Substitutions in a minibinder against a Rothia DUF6318 protein

The target was a DUF6318 domain-containing protein from Rothia, and this sequence may represent just one domain of it: MSENSELGLYYSWAYASAGISYAMKTGDDTYIKQSGMTEGDQKLFKSIALLEETREGKYWEESGNFVYRLESDRPEKKGEEYSWPYQLQMFHGDFYVRNGEVHEIPENTDGWGQTVYSTGTLKARYLDGAWQMEGFFEGIATDVVGKPFDK

The starting design was a 90-residue minibinder: SDKFLGLVVLYLFRMAFKSKHIKKKFKFIVEFAKEMEKYPGLTLKEIIEKLLKKIDEKFSGKEDKEAKKELKEAVKDLVKRVKENGVEYD

Predicted structure:
Amino acid sequence: MSENSELGLYYSWAYASAGISYAMKTGDDTYIKQSGMTEGDQKLFKSIALLEETREGKYWEESGNFVYRLESDRPEKKGEEYSWPYQLQMFHGDFYVRNGEVHEIPENTDGWGQTVYSTGTLKARYLDGAWQMEGFFEGIATDVVGKPFDK
Amino acid sequence: SDKFLGLVVLYLFRMAFKSKHIKKKFKFIVEFAKEMEKYPGLTLKEIIEKLLKKIDEKFSGKEDKEAKKELKEAVKDLVKRVKENGVEYD
């Protein structure tokens, strides 16, 4: 994670991405706060994550909500900045909890709309012995597809 | 790309899932995002204003009342959250 290398960047991204999933599932953003995610992106995440509601048991979804996948084997470097295209999958399960109540996903859509893909570009720099990363939440939907992907 | 539009779109996809009319709401969000490509550099406030107007236009029927209410509540909740977390609104 702390190496100034493409592999170090990959592990830093993986750590932050796992921290996002963990926080959305548990309401605990400790690992995001310890990651190389910029303060700006952390503010964006806090605005959409429903952390307090999740910690209180008032909000939950069956899936991890946000699953990141890098779209290339290697980042592109321009000067000191690395750019790494990614796909974000938003997957919805069959149930969710809101305000302490369990809800089934009600609409028969022949599976359409349960998975939304969007794209973005991770921007990263190695500064002061650590990776600084942003662009996790550029989430313009590029495709809406049917049933969730199999595990 | 525009982080504010992305933020709004991601939150709406996450919240639109929670009621009837999922297909109509998702199609609306995709079309709104495409329309907003015409307006680079808008503030979050400006994006929200256009969004609320478009919700009123597209969810105007009696059968849309619940979906419309839920979308508007999600938008107002996002605005509250971004202000609380220090995201630039204006």
């Amino acid at each position: 994670m702390s190496e100034n290398s493409e592999l170090g960047l990959y592990y830093s991204w993986a750590y932050a991405s796992a921290g996002i999933s963990y926080a959305m599932k548990t309401g605990d953003d400790t690992y995001i706060k310890q990651s190389g995610m910029t303060e700006g992106d952390q503010k964006l995440f806090k605005s959409i994550a429903l952390l307090e509601e999740t910690r209180e048991g008032k909000y939950w979804e069956e899936s991890g909500n946000f699953v990141y996948r890098l779209e290339s084997d290697r980042p592109e470097k321009k000067g000191e900045e690395y750019s790494w295209p990614y796909q974000l999958q938003m997957f919805h399960g069959d149930f969710y909890v809101r305000n302490g109540e369990v809800h089934e996903i009600p609409e028969n859509t022949d599976g359409w709309g349960q998975t939304v893909y969007s794209t973005g570009t991770l921007k990263a720099r190695y500064l002061d012995g650590a990776w600084q990363m942003e662009g996790f939440f550029e989430g313009i939907a590029t495709d809406v597809v049917g049933k969730p992907f199999d595990k | 790309s525009d982080k504010f539009l992305g933020l709004v779109v991601l939150y709406l996809f996450r919240m639109a899932f929670k009621s009837k009319h999922i297909k109509k709401k998702f199609k609306f969000i995709v079309e709104f995002a495409k329309e907003m490509e015409k307006y680079p550099g808008l503030t979050l406030k400006e994006i929200i204003e256009k969004l609320l107007k478009k919700i009123d236009e597209k969810f105007s029927g009696k059968e849309d009342k619940e979906a419309k209410k839920e979308l508007k509540e999600a938008v107002k909740d996002l605005v509250k959250r971004v202000k609380e977390n220090g995201v630039e609104y204006d």

The site combined a helical stretch of the target (L44, I48), strands (Y59, E61, F66, L88, M90, V116) and loops (H92, W112, F137). The binder laid helix 1 across it, with further contacts from helices 2 and 4. All structures and outcomes here are model predictions, untested by experiment. Each step was compared with the working design, the best one up to that point.

The first step was L10Q/F13L, in helix 1. L10 had packed against target F66, L88, M90, F137 and G139, and F13 against target M90, V116 and V144. The predicted result was a large loss of binding, and the variant could not be placed reliably. Burying a polar glutamine among nonpolar residues was a plausible cause, though neither substitution was tested alone.

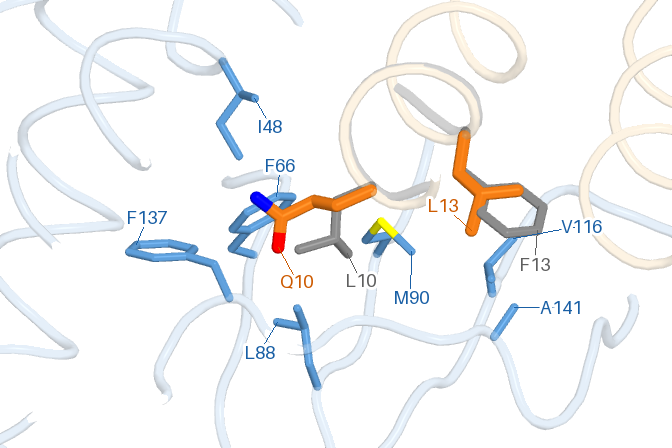
L10Q/F13L overlaid on the earlier pose near target F66, L88, M90 and V116, with old side chains gray, new ones orange and target residues blue. In every panel, a dashed line is a polar contact in that particular model; some don't hold up in repeat predictions, and the text doesn't count them.

Y11V replaced a helix 1 tyrosine that rested on target I48. Incorporating it was predicted to reduce affinity. Valine still reached I48, but binder R14 lost its packing and hydrogen bond with target A49. The larger ring may have helped seat this part of the helix.

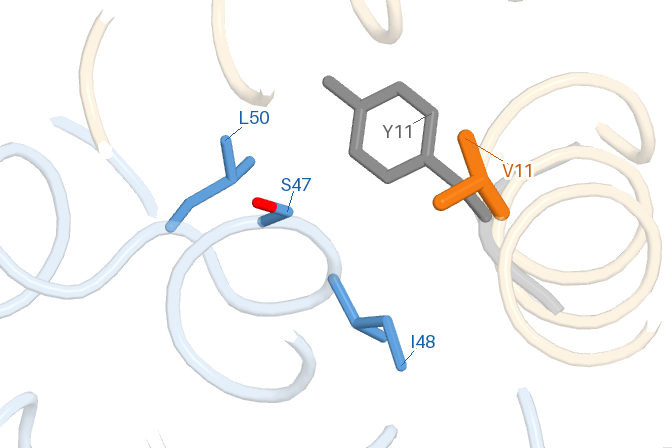
Y11V beside target S47, I48 and L50.

K3R changed a lysine near the start of helix 1 that lay against target L44. According to the structural model, it left binding essentially unaffected. Arginine kept that contact and added a salt bridge to target D41, perhaps too exposed to water to contribute much. K3 was retained.

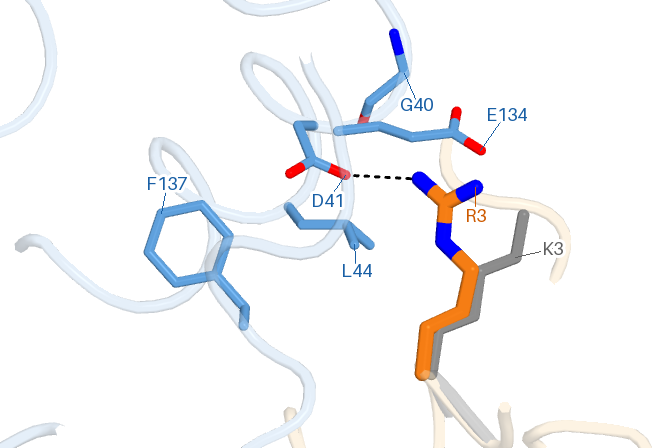
K3R near target D41 and L44.

I22V shortened a helix 2 residue that had no persistent contact with the target. In predicted binding, the variant was impaired. Valine packed against target G111 and W112, so the contacts did not explain the loss.

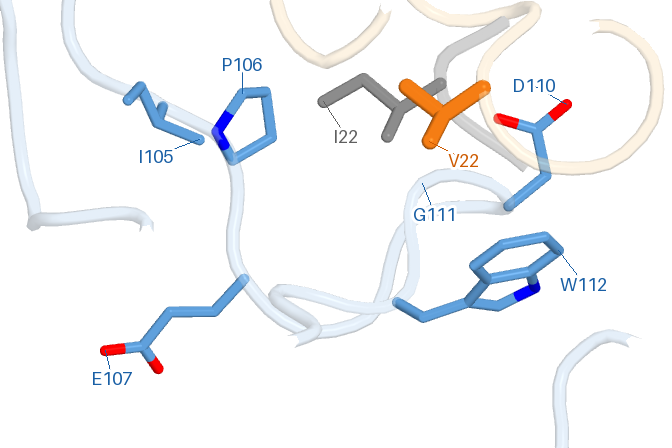
I22V by target P106, G111 and W112.

F13I replaced the ring that touched target M90, V116 and V144. The variant was predicted to perform better than the working design. Isoleucine kept M90 and V116 and reached target A141 in place of V144. Binder L7 also gained a backbone-to-backbone hydrogen bond with target F137, suggesting that a smaller, still hydrophobic side chain let helix 1 settle more snugly. F13I was carried forward.

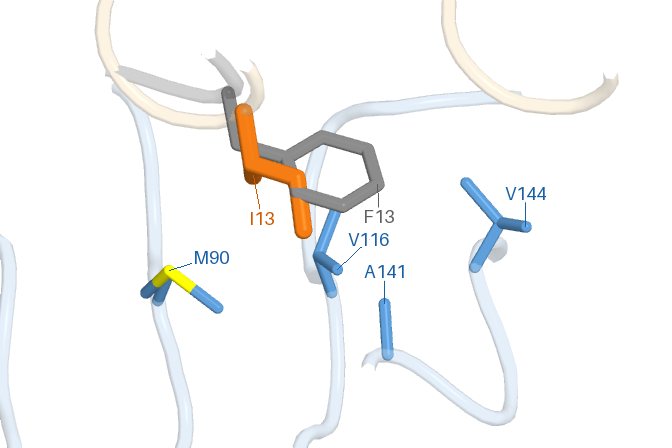
F13I among target M90, V116, A141 and V144.

L7M altered the helix 1 leucine that packed against target L44 and I48. Binding was expected to be on par with the working design's. Methionine, similarly nonpolar, preserved both contacts and the backbone bond to target F137, and apparently did the same job. The working design kept L7.

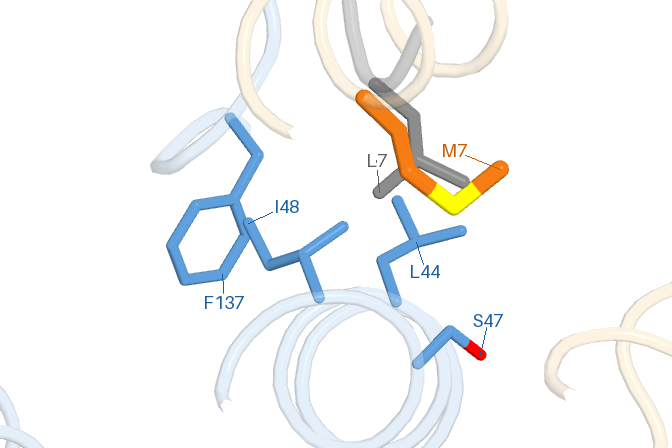
L7M with target L44, I48 and F137.

M15K changed a helix 1 methionine that only grazed target L50, Y59 and R98. The computed result was a large loss of binding. Lysine put a positive charge near target R98, while binder K18 lost its salt bridge to target E61 and its hydrogen bond to Y96. Repulsion probably unsettled this end of the helix, showing how a marginal contact can still restrict which charges fit.

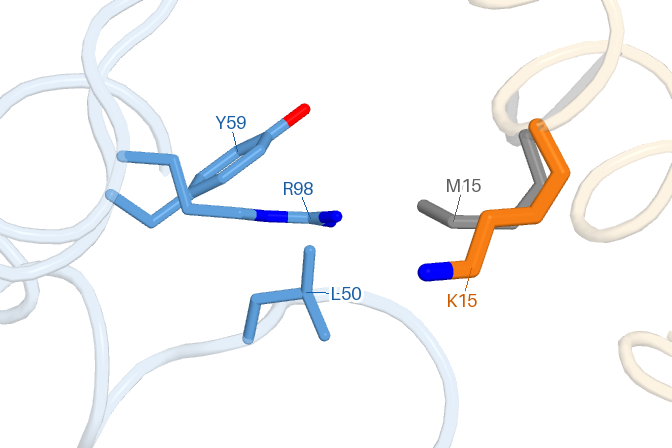
M15K facing target L50, Y59 and R98.

L10E/F17I changed two helix 1 residues. L10 touched target L88, M90 and F137, and F17 touched target H92, G113 and V116. The pair was predicted to reduce affinity sharply, and no dependable pose emerged. Burying a charge at position 10 would be costly, echoing the earlier glutamine, but removing the F17 ring may also have mattered.

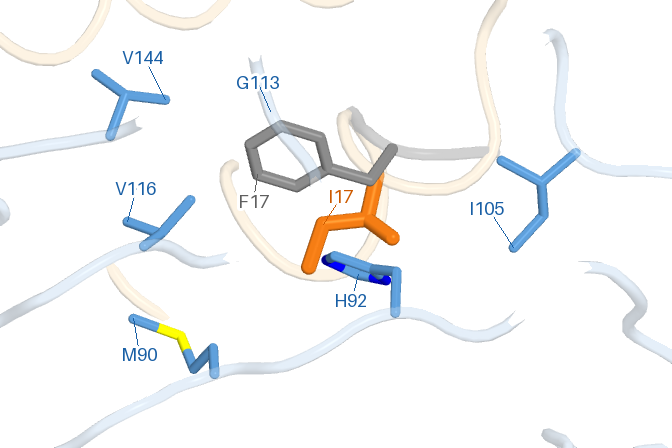
F17I overlaid on the earlier pose near target M90, H92, G113 and V116.

L7F put a ring in place of the leucine on target L44 and I48. In the model, binding was essentially unaffected. Phenylalanine kept L44 and the backbone bond to target F137, and exchanged I48 for S47. The position seemed to accept varied hydrophobic shapes, and L7 stayed.

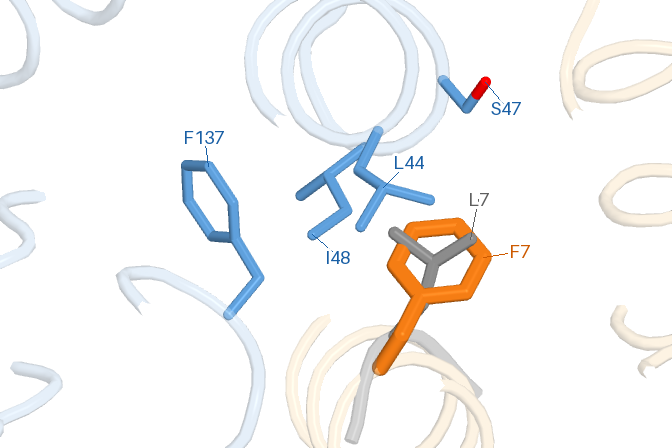
L7F beside target L44, S47 and I48.

R14V replaced a helix 1 arginine that packed against target M24 and A49, hydrogen-bonded to the backbone of I48 and A49, and formed a salt bridge with E61. Predicted binding was severely impaired. Valine touched only target F66, and the binder lost its hydrogen bonds to target F137 and Y96. The short side chain probably could not fill the space that arginine had spanned.

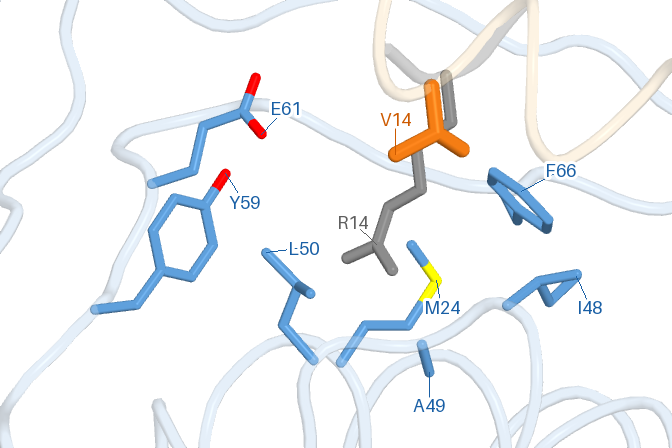
R14V among target M24, I48, A49, E61 and F66.

K3R/A33Y changed the lysine on target L44 and a helix 2 alanine that brushed target I140. The variant was predicted to perform far worse than the working design. R3 kept L44, while Y33 packed against target G139 and I140 and hydrogen-bonded to the G139 backbone. However, the binder's bonds to target F137 and Y96 disappeared. Since K3R had been neutral in the starting design, the bulky tyrosine was the likelier cause, perhaps by wedging the binder out of position.

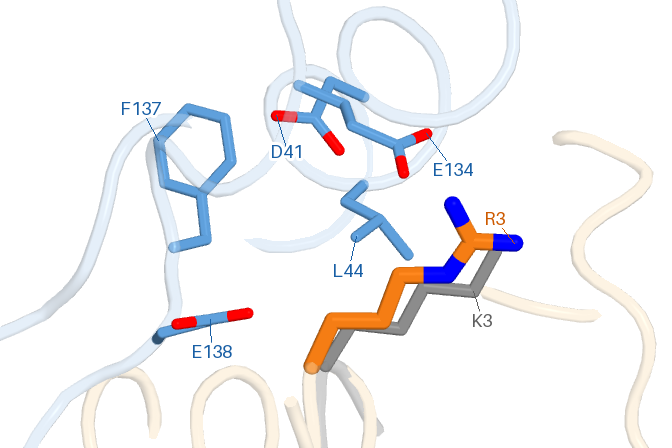
K3R near target D41, L44 and F137.

L78M replaced a helix 4 leucine in light contact with target S47 and I48. Binding was expected to be weaker than the working design's. Methionine made no lasting target contact, binder Y11 left target I48, and the backbone bond to target F137 was lost. Leucine may have been supporting the placement of helix 1.

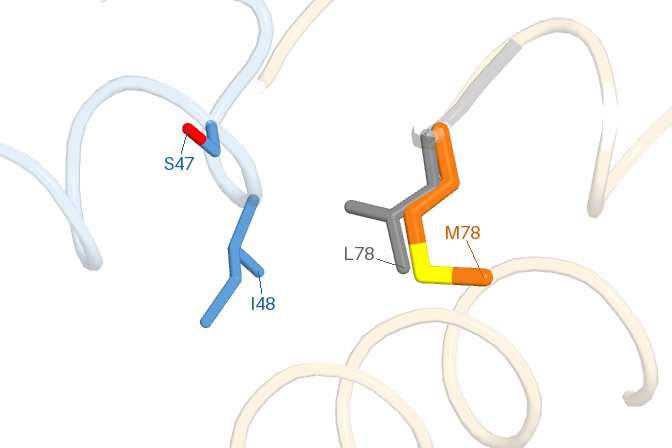
L78M near target S47 and I48.

L7M/I22K changed the leucine on target L44 and I48 and the isoleucine that now skimmed target P106, N108 and W112. The predicted result was a gain in binding over the working design. M7 preserved the leucine's contacts, while K22 hydrogen-bonded to target H92 and the P106 backbone and packed against N108. Binder F17 also gained target M90 and F91. L7M alone had been neutral, so the gain probably came from lysine, whose long, polar-tipped side chain could reach partners that isoleucine and valine could not bond with. Both substitutions were carried forward.

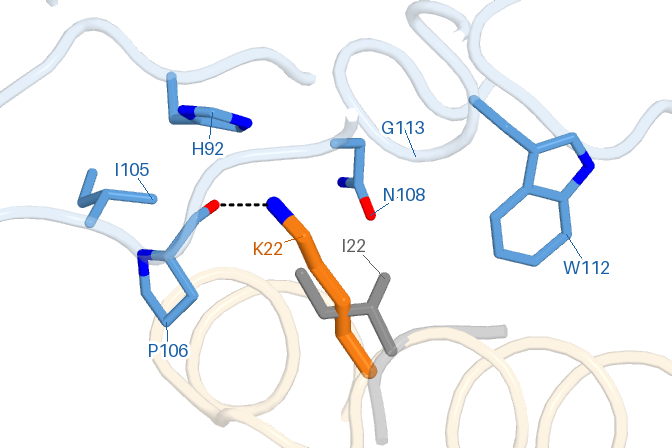
I22K by target H92, P106 and N108.

G6H added a side chain to helix 1 where glycine lay just within reach of target F137, E138 and G139. It was predicted to reduce affinity. Histidine packed on F137 and hydrogen-bonded to target S118 and the G139 backbone, but binder M7 lost its backbone bond to F137. Glycine probably allowed a close approach that was worth more than the added contacts.

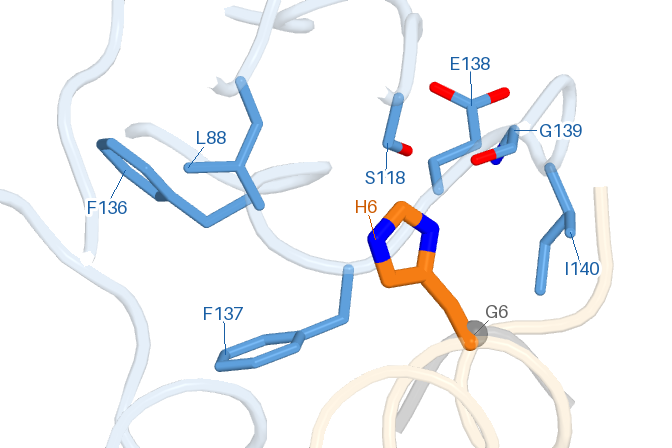
G6H against target S118, F137 and G139.

L5F/R81E changed a helix 1 leucine on target I140 and a helix 4 arginine that packed against target S47 and L50 and formed a salt bridge with E53. According to the model, binding decreased greatly, with no trustworthy pose. Glutamate could have turned attraction to E53 into repulsion, although crowding by F5 could not be excluded.

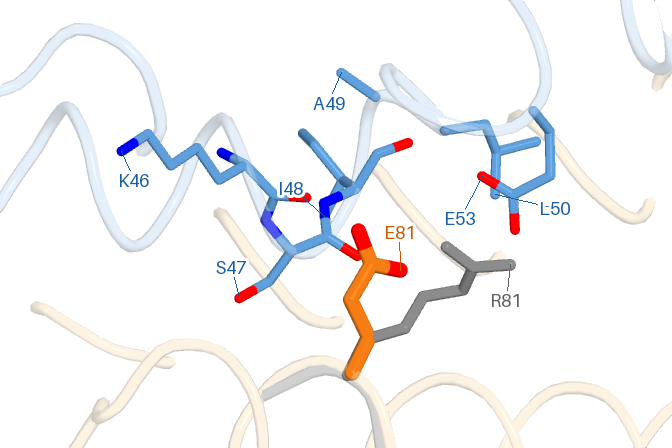
R81E overlaid on the earlier pose near target S47, L50 and E53.

F17Y/V30L changed the ring lying against target M90, F91, H92, Q114 and V116, and a helix 2 valine that grazed target A141 and V144. Modelled binding was impaired. L30 packed against A141 and V144, but Y17 retained only H92. The added hydroxyl may have displaced the ring, or the larger leucine may have shifted the binder.

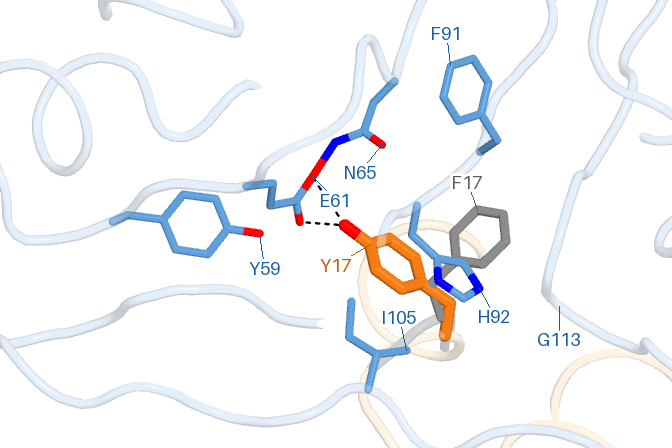
F17Y near target E61, F91 and H92.

R14M replaced the arginine that touched target M24, bonded to the I48 and A49 backbone and paired with E61. The variant was predicted to perform on par with the working design. Methionine gave up the polar bonds but packed against target M24, I48 and F66, while binder R81 gained hydrogen bonds to the target backbone at K46, S47 and A49. Set beside R14V, this suggested that reach mattered more than charge here. R14 was retained.

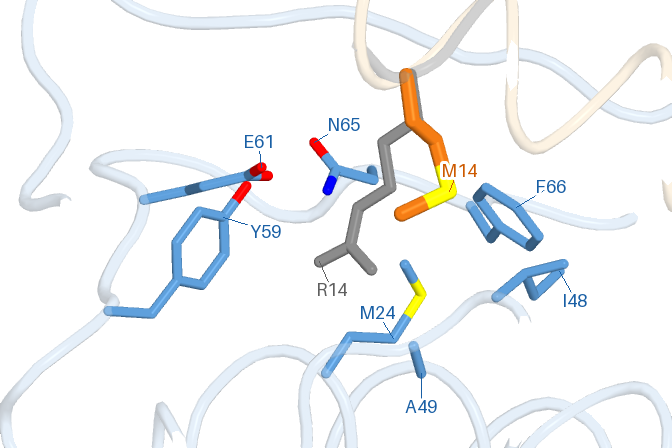
R14M among target M24, I48 and F66.

K18F/V87W changed a helix 1 lysine that packed against target Y59, E61 and Y96, with a hydrogen bond to Y59 and a salt bridge to E61, and a loop valine on target K43 and L44. Binding was expected to be much weaker than the working design's. F18 kept the packing and added target R98, but lost the polar bonds. W87 added target G40, while binder F4 left target L44 and M7 left I48. Either the lost bonds or the tryptophan's bulk could have been responsible.

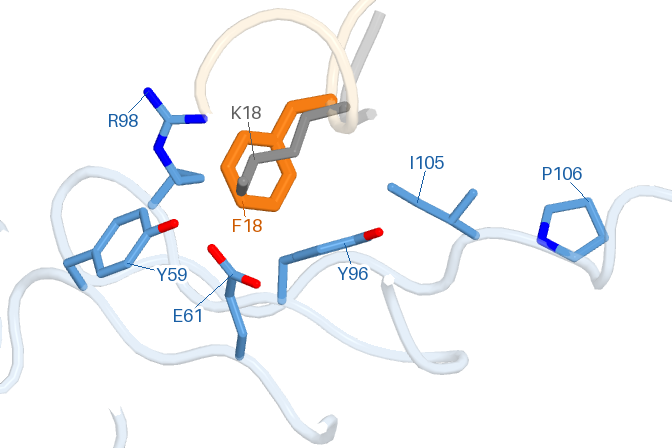
K18F facing target Y59, E61, Y96 and R98.

The best design overall carried L7M/F13I/I22K. It was predicted to bind better than the starting design, and its interface was modelled with confidence: SDKFLGMVVLYLIRMAFKSKHKKKKFKFIVEFAKEMEKYPGLTLKEIIEKLLKKIDEKFSGKEDKEAKKELKEAVKDLVKRVKENGVEYD

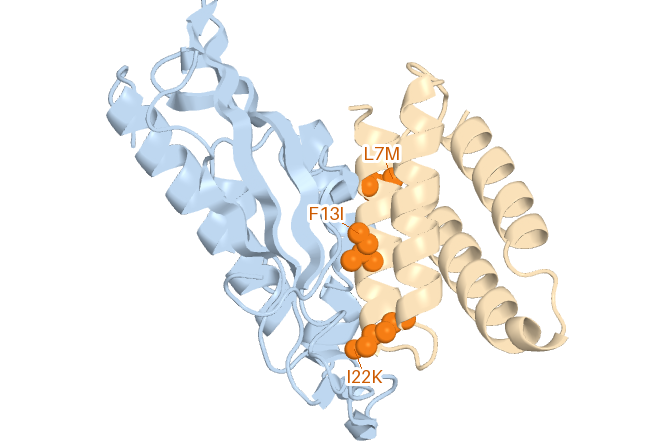
The final complex, with the target pale blue, the binder pale orange and side chains that differ from the start as orange spheres.

For this target, the predictions favored a binder with a close-fitting, largely hydrophobic face on helix 1. They preferred isoleucine to phenylalanine at position 13, against target M90 and V116, and accepted leucine, methionine or phenylalanine at 7, against target L44. They favored tyrosine over valine at 11 and a long side chain, arginine or methionine, at 14. Evidence from paired substitutions also supported leucine at 10 on the nonpolar patch around target L88 and M90, phenylalanine at 17, and positive side chains at the rim: K18 by target E61, K22 by target H92 and P106, and R81 by target E53.

The predictions disfavored a positive charge at binder position 15 near target R98, methionine in place of L78, and added bulk at 6 and probably 33, beside the target's F137 to I140 loop. Polar groups at 10 and a negative charge at 81 were also suspect. New contacts did not ensure better predicted binding, and in the later designs they often came at the cost of the backbone bond between binder position 7 and target F137.